# Editing a nanobody against an anti-sigma factor antagonist

The target is an anti-sigma factor antagonist, or possibly one domain of it. The site is a largely helical surface that mixes hydrophobic and polar side chains, with a loop at its edge.

Target sequence: MAEEHMTDAQSTEQAPHPGSGLSVTATTAHDACVLTLAGEIDHDTGETLRHALDPSLTGRPRIVADLRQVTFMDSSGINILLTAHHTATAAGGWLRLAAPTPAVLRTLQIVGLDQIIDCRPTLQDALDG

Starting nanobody: DVQLVESGGGLVQPGGSLRLSCAASGFTGPIIEFGWFRQAPGKEREFIGAIYESWGLPYYAISERGRFTISRDNSKNTLYLQMNSLRPEDTAVYYCAAMVPTGGMYSGGGGMDYWGQGTLVTVSS

The predicted pose of the binder on its target:
Amino acid sequence: MAEEHMTDAQSTEQAPHPGSGLSVTATTAHDACVLTLAGEIDHDTGETLRHALDPSLTGRPRIVADLRQVTFMDSSGINILLTAHHTATAAGGWLRLAAPTPAVLRTLQIVGLDQIIDCRPTLQDALDG
Amino acid sequence: DVQLVESGGGLVQPGGSLRLSCAASGFTGPIIEFGWFRQAPGKEREFIGAIYESWGLPYYAISERGRFTISRDNSKNTLYLQMNSLRPEDTAVYYCAAMVPTGGMYSGGGGMDYWGQGTLVTVSS
Repeated sequence: MAEEHMTDAQSTEQAPHPGSGLSVTATTAHDACVLTLAGEIDHDTGETLRHALDPSLTGRPRIVADLRQVTFMDSSGINILLTAHHTATAAGGWLRLAAPTPAVLRTLQIVGLDQIIDCRPTLQDALDG
Repeated sequence: DVQLVESGGGLVQPGGSLRLSCAASGFTGPIIEFGWFRQAPGKEREFIGAIYESWGLPYYAISERGRFTISRDNSKNTLYLQMNSLRPEDTAVYYCAAMVPTGGMYSGGGGMDYWGQGTLVTVSS
């Protein structure tokens, strides 16, 4: 059995350290980097998120942050997302948020982040443009 | 009419300091993001930092840069960028920019709504 799927498994995972509450898996879809996030985004996990969002690209970064498994987000996470959004748009790219959980969505709406960053209810919506 | 006007740019020696100002006028509603960008010749525009009105505190693209401080005087509707320990690589046109509330489908995701004309900062010995 030849397994060609092993060549598409080049995920750049920012695995959480012991004591960290955030895991990050990076994949590619529709010419975008899809960051699948799981856990909590707070002061203790913020560097993991920031590093995953750091564009190392020549060209236009196109990033989808899939929030469907993110259970909590505080102001440090919001500041990191805002920075990544402005960095990406300044380079001619974009950052989109996908599938926030009800708790995270409430936080995003209360602070008005959906007026700044493109928020989509599903990953498919975020990928479709 | 909405205007953002930067001032305070100029020639400074390495290690020096400059304070840039951005006066905002003509806005009929709140500014929800008020921030600074820069663009060096031949490079992409770089985000420096902004004040997000929901918290009123500045945030910065590069935390280790520590040399730059953003503040706002709401009584004068003016945003400031204090730049210390300047280096030749800080040479750029510095722009202030503002975002206002918008509605409609997919209203988020764009860049800033309003931009100033820019002020040139040259760091050279």

All structures and outcomes here are predicted, not measured, and may be mistaken. Numbering is sequential along each chain, and every edit is to the binder.

At the start, the binder's CDR2 residues Y52, W55 and Y59 cover a patch around target I78, L82 and V111. Binder I32, E33 and M99 gather around target I116, while binder E33, F47, Y59 and M112 meet target H86.

## 1. What does Y52->F do?

It ranks higher and becomes the running best. The CDR2 tyrosine lies against target L82, V111 and I116 and hydrogen-bonds to the backbone of V111 and L113. Phenylalanine gives up those bonds, keeps the packing and extends it to target I78 and L113. This hydrophobic patch appears to suit a purely nonpolar ring.

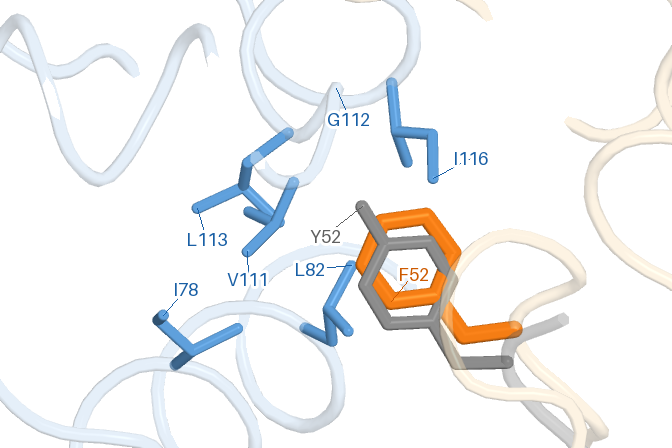
Y52->F among target I78, L82, V111, L113 and I116, with the old side chain gray, the new one orange and target residues blue. The close-ups each come from a single predicted structure, whose polar contacts are dashed; a bond that most other predictions lack is treated as absent in the text.

## 2. How does W55->H + G110->F fare?

The pair ranks far lower and is dropped. In the running best, W55 spans target S75, I78 and V111, and the backbone of G110 in CDR3 hydrogen-bonds to target H85. The variant cannot be placed reliably on the target. Histidine may cover too little hydrophobic surface, or phenylalanine may crowd the loop.

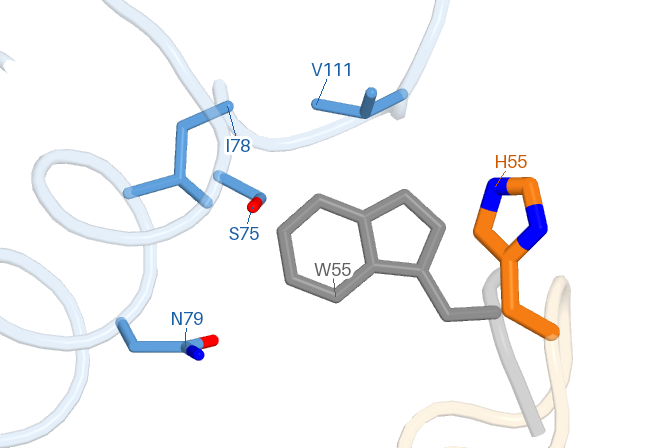
W55->H laid onto the earlier pose, beside target S75, I78, N79 and V111.

## 3. What happens with E33->V?

The design is far less likely to bind, by the model, so E33 stays. This CDR1 glutamate hydrogen-bonds to target H86 and rests against I116. With valine, no dependable complex emerges. Valine's short side chain cannot hydrogen-bond, which suggests that glutamate's polar reach toward H86 helps anchor the interface.

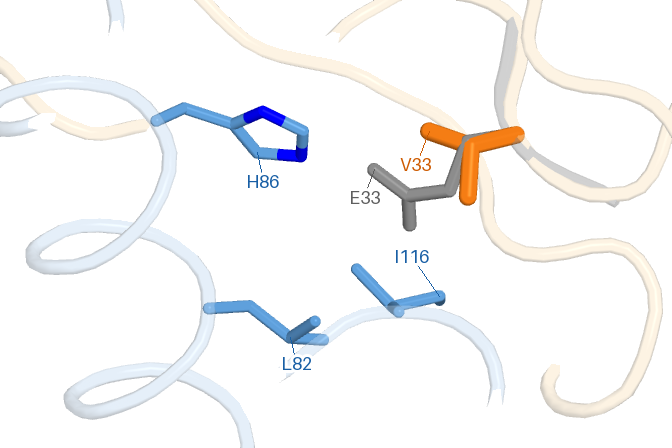
E33->V laid onto the earlier pose, near target L82, H86 and I116.

## 4. What about E33->R + Y106->G?

This variant comes out far behind in the prediction and is discarded. Its position on the target is uncertain. Arginine reverses the charge facing target H86, and glycine removes the CDR3 ring that leans on target R120. The result fits a need for E33, though either edit could contribute.

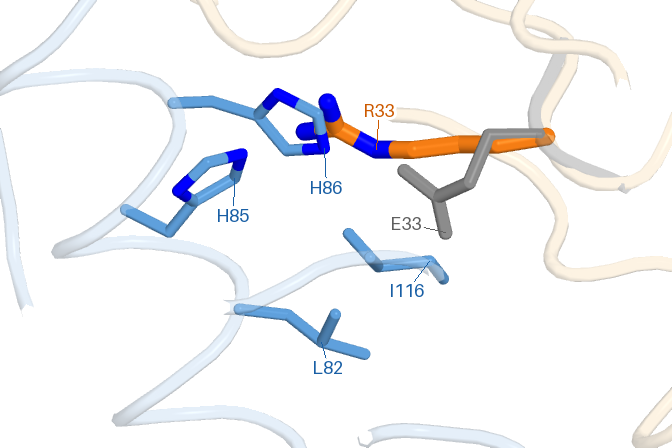
E33->R overlaid on the earlier pose, with target L82, H85, H86 and I116.

## 5. Where does I31->D + Y106->R rank?

It ranks far lower, and neither edit is kept. Binder I31 has no consistent target contact, Y106 touches target R120, and the variant has no trustworthy docked arrangement. Arginine might be repelled by R120, or aspartate might unsettle CDR1 by putting charge in place of a hydrophobic side chain.

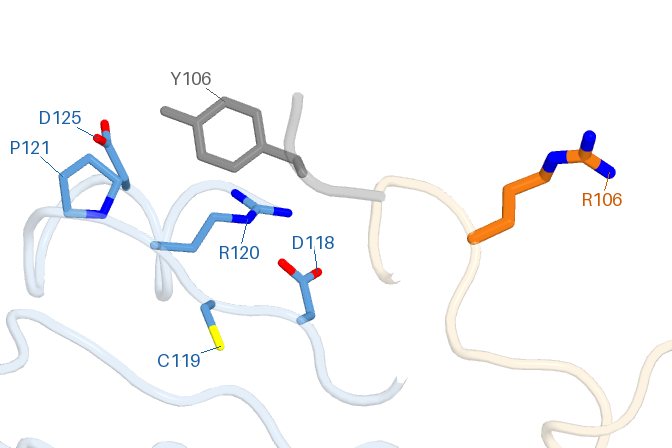
Y106->R overlaid on the earlier pose, near target D118, C119 and R120.

## 6. What comes of I31->D + W55->L?

The pair underperforms heavily in silico and is set aside. Again the binder's placement is unresolved. Leucine is hydrophobic but lacks the broad face that tryptophan presents to target S75, I78 and V111. Both I31->D and the loss of W55 recur in poor variants, but neither is tested alone.

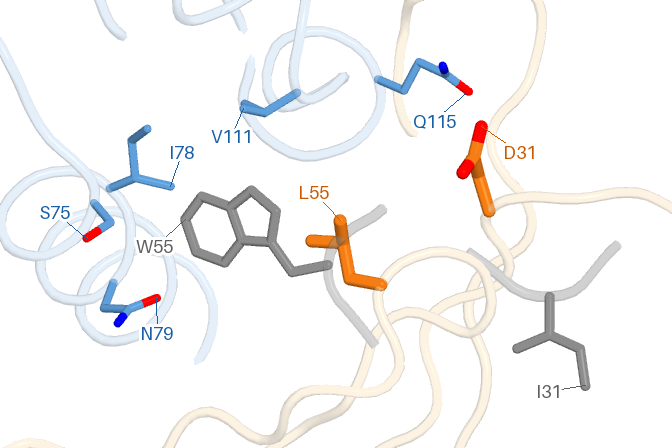
W55->L + I31->D on the earlier pose, with target S75, I78, N79, V111 and Q115.

## 7. How does G110->Q + M112->T compare?

It falls far behind in the prediction, leaving the running best unchanged. Before the edits, G110 bonds through its backbone to target H85 and M112 lies against target H86. Afterward, no reliable pose is found. Glutamine may restrict a turn that glycine allows, and threonine may be too short to cover H86.

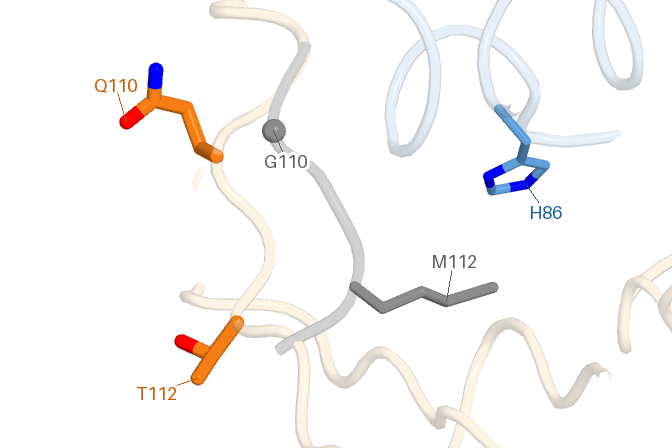
G110->Q + M112->T on the earlier pose, beside target H86.

## 8. What does Y106->K do?

Lysine outperforms tyrosine in silico and joins F52 in the running best. The ring's contact with target R120 disappears, and lysine finds no steady partner, so the contacts do not explain the gain. An aromatic ring is evidently dispensable here.

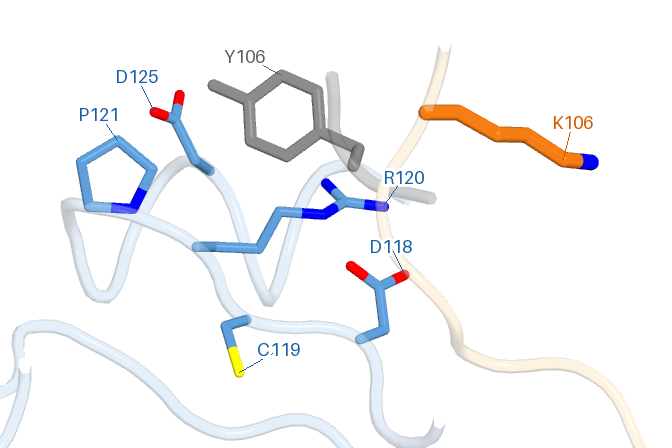
Y106->K near target D118, C119, R120, P121 and D125.

## 9. What happens with S107->R + G108->R?

The design is more likely to bind, by the model, and both edits carry forward. S107 only grazes target D114 and D118, while G108 makes a backbone-to-backbone hydrogen bond with D114. R107 takes over that bond, hydrogen-bonds to the backbone of target Q115 and lies along Q115, I116 and I117. R108 forms a salt bridge with target D118 and bonds to the backbone of C119, although it sits against the like-charged R120.

Nearby, binder K106 gains a salt bridge with target D114, binder G109 moves its backbone bond from target I116 to D118, and binder G110 loses its bond to target H85. The positive loop plausibly suits this acidic edge, but neither arginine can be credited alone.

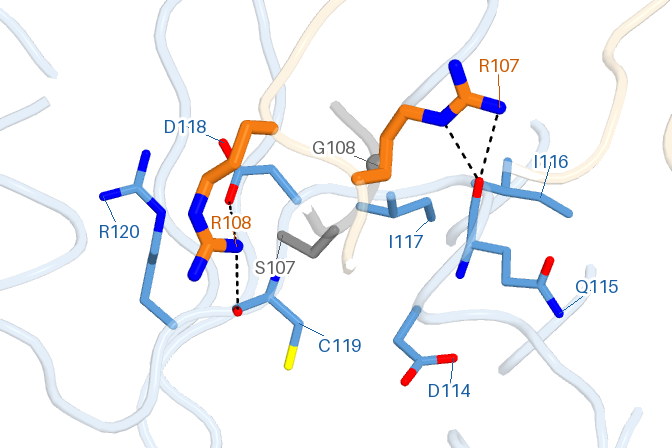
S107->R + G108->R along the target stretch from D114 to R120.

## 10. How does S54->A + P101->S fare?

It comes out ahead in the prediction and becomes the running best. Alanine loses serine's hydrogen bond to the backbone of target V111 but still touches that residue. In CDR3, P101 merely brushes target Q115, whereas S101 hydrogen-bonds to it.

The salt bridges from binder K106 and R108 to target D114 and D118 disappear, as does the contact of binder R107 with target I117, so these seem dispensable. The gain could come from the new Q115 bond, a small nonpolar neighbour for V111, or both.

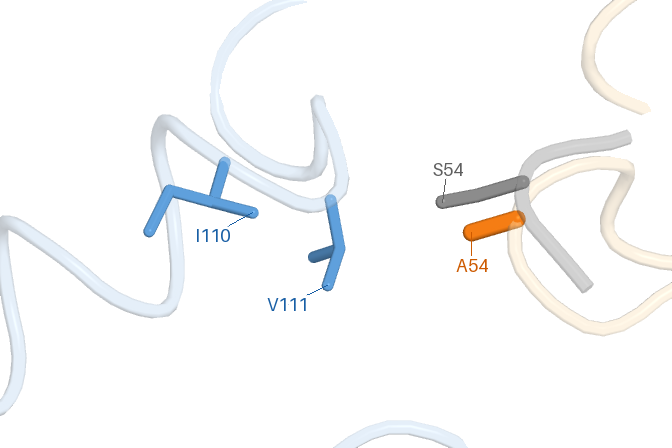
S54->A beside target I110 and V111.

## 11. What about A54->L?

Leucine ranks far lower, so alanine remains. Both touch target V111, and the contacts do not account for the drop. Leucine's branched bulk may fit poorly at this point in CDR2.

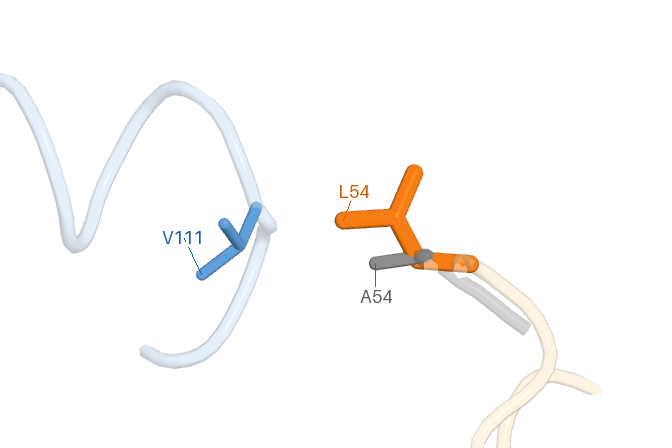
A54->L beside target V111.

## 12. What comes of A54->Y + G111->Y?

The pair underperforms in silico and is not kept. Y54 reaches target I110 as well as V111, and binder Y111 settles against target T89, which glycine only skims. Binder Y59 gains packing against target H86, while binder I32 loses touch with target Q115. The added bulk may shift the binder unfavorably. The drop is smaller than with leucine at 54, however, so size alone is an incomplete explanation.

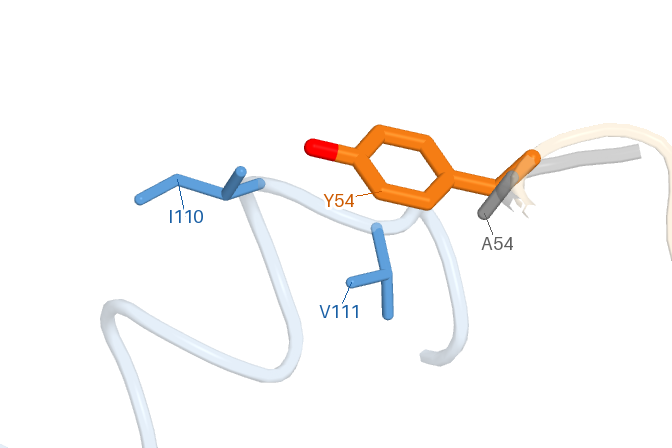
A54->Y next to target I110 and V111.

## 13. Where does G110->P + G111->M rank?

It ranks far lower, and both glycines stay. They make only glancing target contacts, whereas proline and methionine both press against target T89. Binder Y59 gains packing against target H86, but hydrogen bonds vanish from binder T102 to target Q115 and from binder R107 to target D114 and Q115. The glycines may let CDR3 take the shape those bonds require.

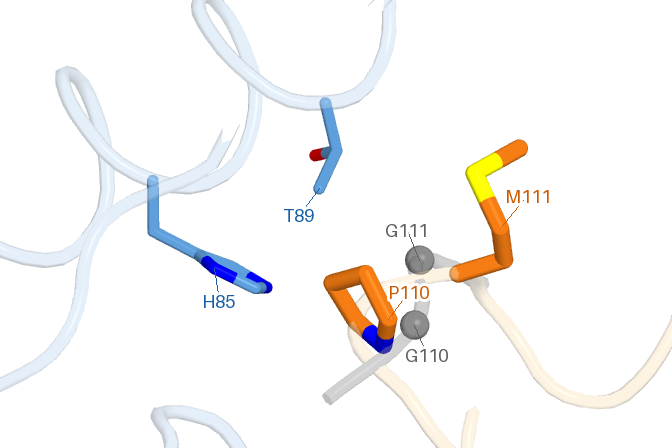
G110->P + G111->M near target H85 and T89.

## 14. How does P58->I + K106->R compare?

By the model, it is far less likely to bind, and it is dropped. Neither residue at binder position 58 steadily touches the target. K106 lies against target D114 and hydrogen-bonds to the backbone of C119. R106 instead makes the kinds of contact with target D114, Q115 and I116 that R107 makes in the running best, while R107 comes near the like-charged target R120. This suggests that the loop slips along the site.

In CDR2, A54 loses contact with target V111, W55 loses its hydrogen bond to target N79, and Y59 shifts its packing from N79 to H86. Either edit could be responsible.

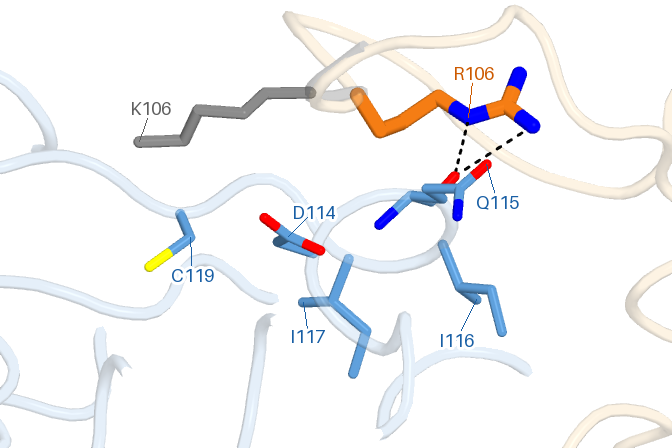
K106->R with target D114, Q115, I116, I117 and C119.

## 15. What does K106->N do?

Asparagine comes out far behind in the prediction, so lysine is retained. The contacts with target D114 and C119 go unreplaced. Binder T102 also loses a hydrogen bond to target Q115, and binder R107 no longer rests on target I116. Lysine's reach or charge may help seat this version of the loop.

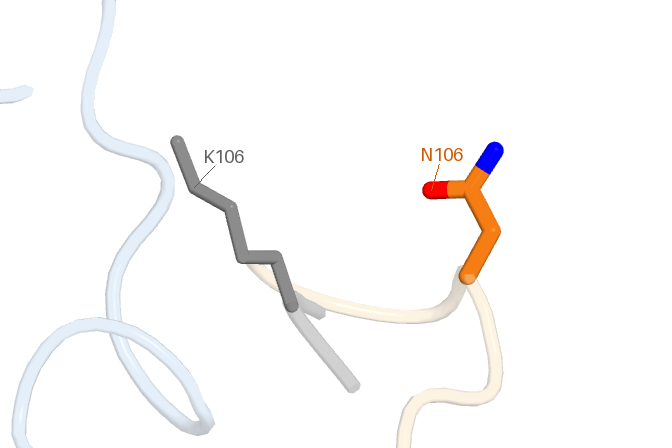
K106->N, with the old binder laid onto the new pose and no target residue near enough to draw.

## 16. What happens with F52->Y + M99->R?

The pair underperforms by a wide margin in silico and is discarded. Tyrosine restores the hydrogen bonds to the backbone of target V111 and L113 but loses contact with I78. Arginine touches target I116 as methionine does, but brings charge beside a hydrophobic residue. Binder T102 loses a bond to target Q115, and binder R107 loses its bond to D114 and its packing against Q115. Trial 1 argues against the tyrosine, while the arginine's share is unknown.

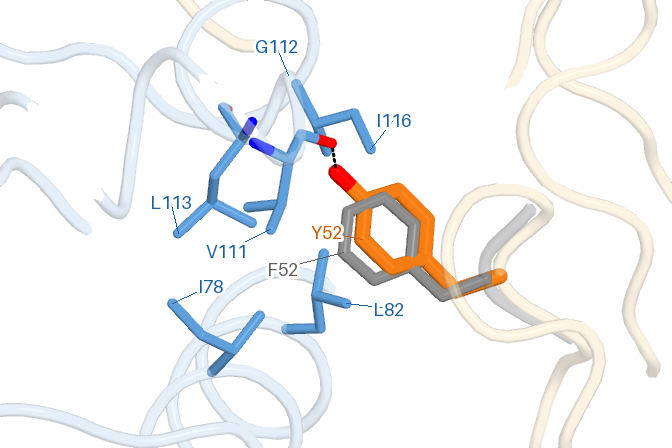
F52->Y among target I78, L82, V111, L113 and I116.

## Which design ranks highest overall?

The design from trial 10 does, ranking far higher than the start with a confidently predicted interface. It carries Y52->F + S54->A + P101->S + Y106->K + S107->R + G108->R.

Final sequence: DVQLVESGGGLVQPGGSLRLSCAASGFTGPIIEFGWFRQAPGKEREFIGAIFEAWGLPYYAISERGRFTISRDNSKNTLYLQMNSLRPEDTAVYYCAAMVSTGGMKRRGGGMDYWGQGTLVTVSS

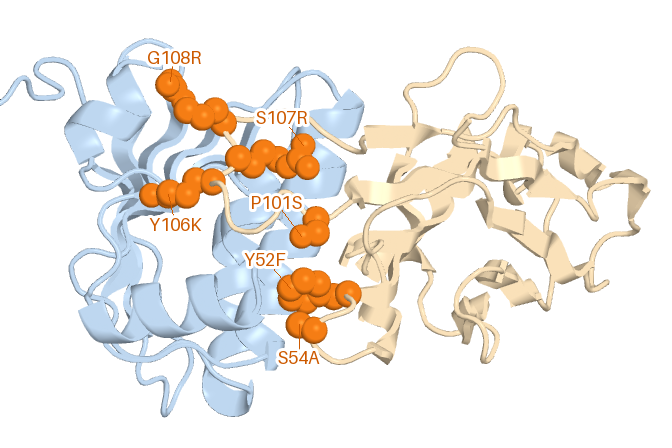
The whole final complex, with the target pale blue, the binder pale orange and side chains that differ from the start as orange spheres.

## What does this target want from a binder?

The predictions favor nonpolar cover for target I78, L82, V111 and I116. The binder supplies it with phenylalanine at 52, a small residue at 54, the broad ring of W55, and I32 and M99. At target H86, they favor a hydrogen-bonding glutamate at binder position 33, accompanied by F37, F47, Y59 and M112.

Along target D114 to R120, they favor a polar, positively charged CDR3. Binder S101 and T102 hydrogen-bond to target Q115, while the long K106, R107 and R108 bond to the target's backbone.

The clearest edits to avoid, each tested alone, are E33->V, A54->L and K106->N. Paired edits also caution, less decisively, against charge at binder positions 31 and 99 and against replacing W55, G110 or G111. Added contact is not favored when it comes with the loss of CDR3's hydrogen bonds to target D114 and Q115.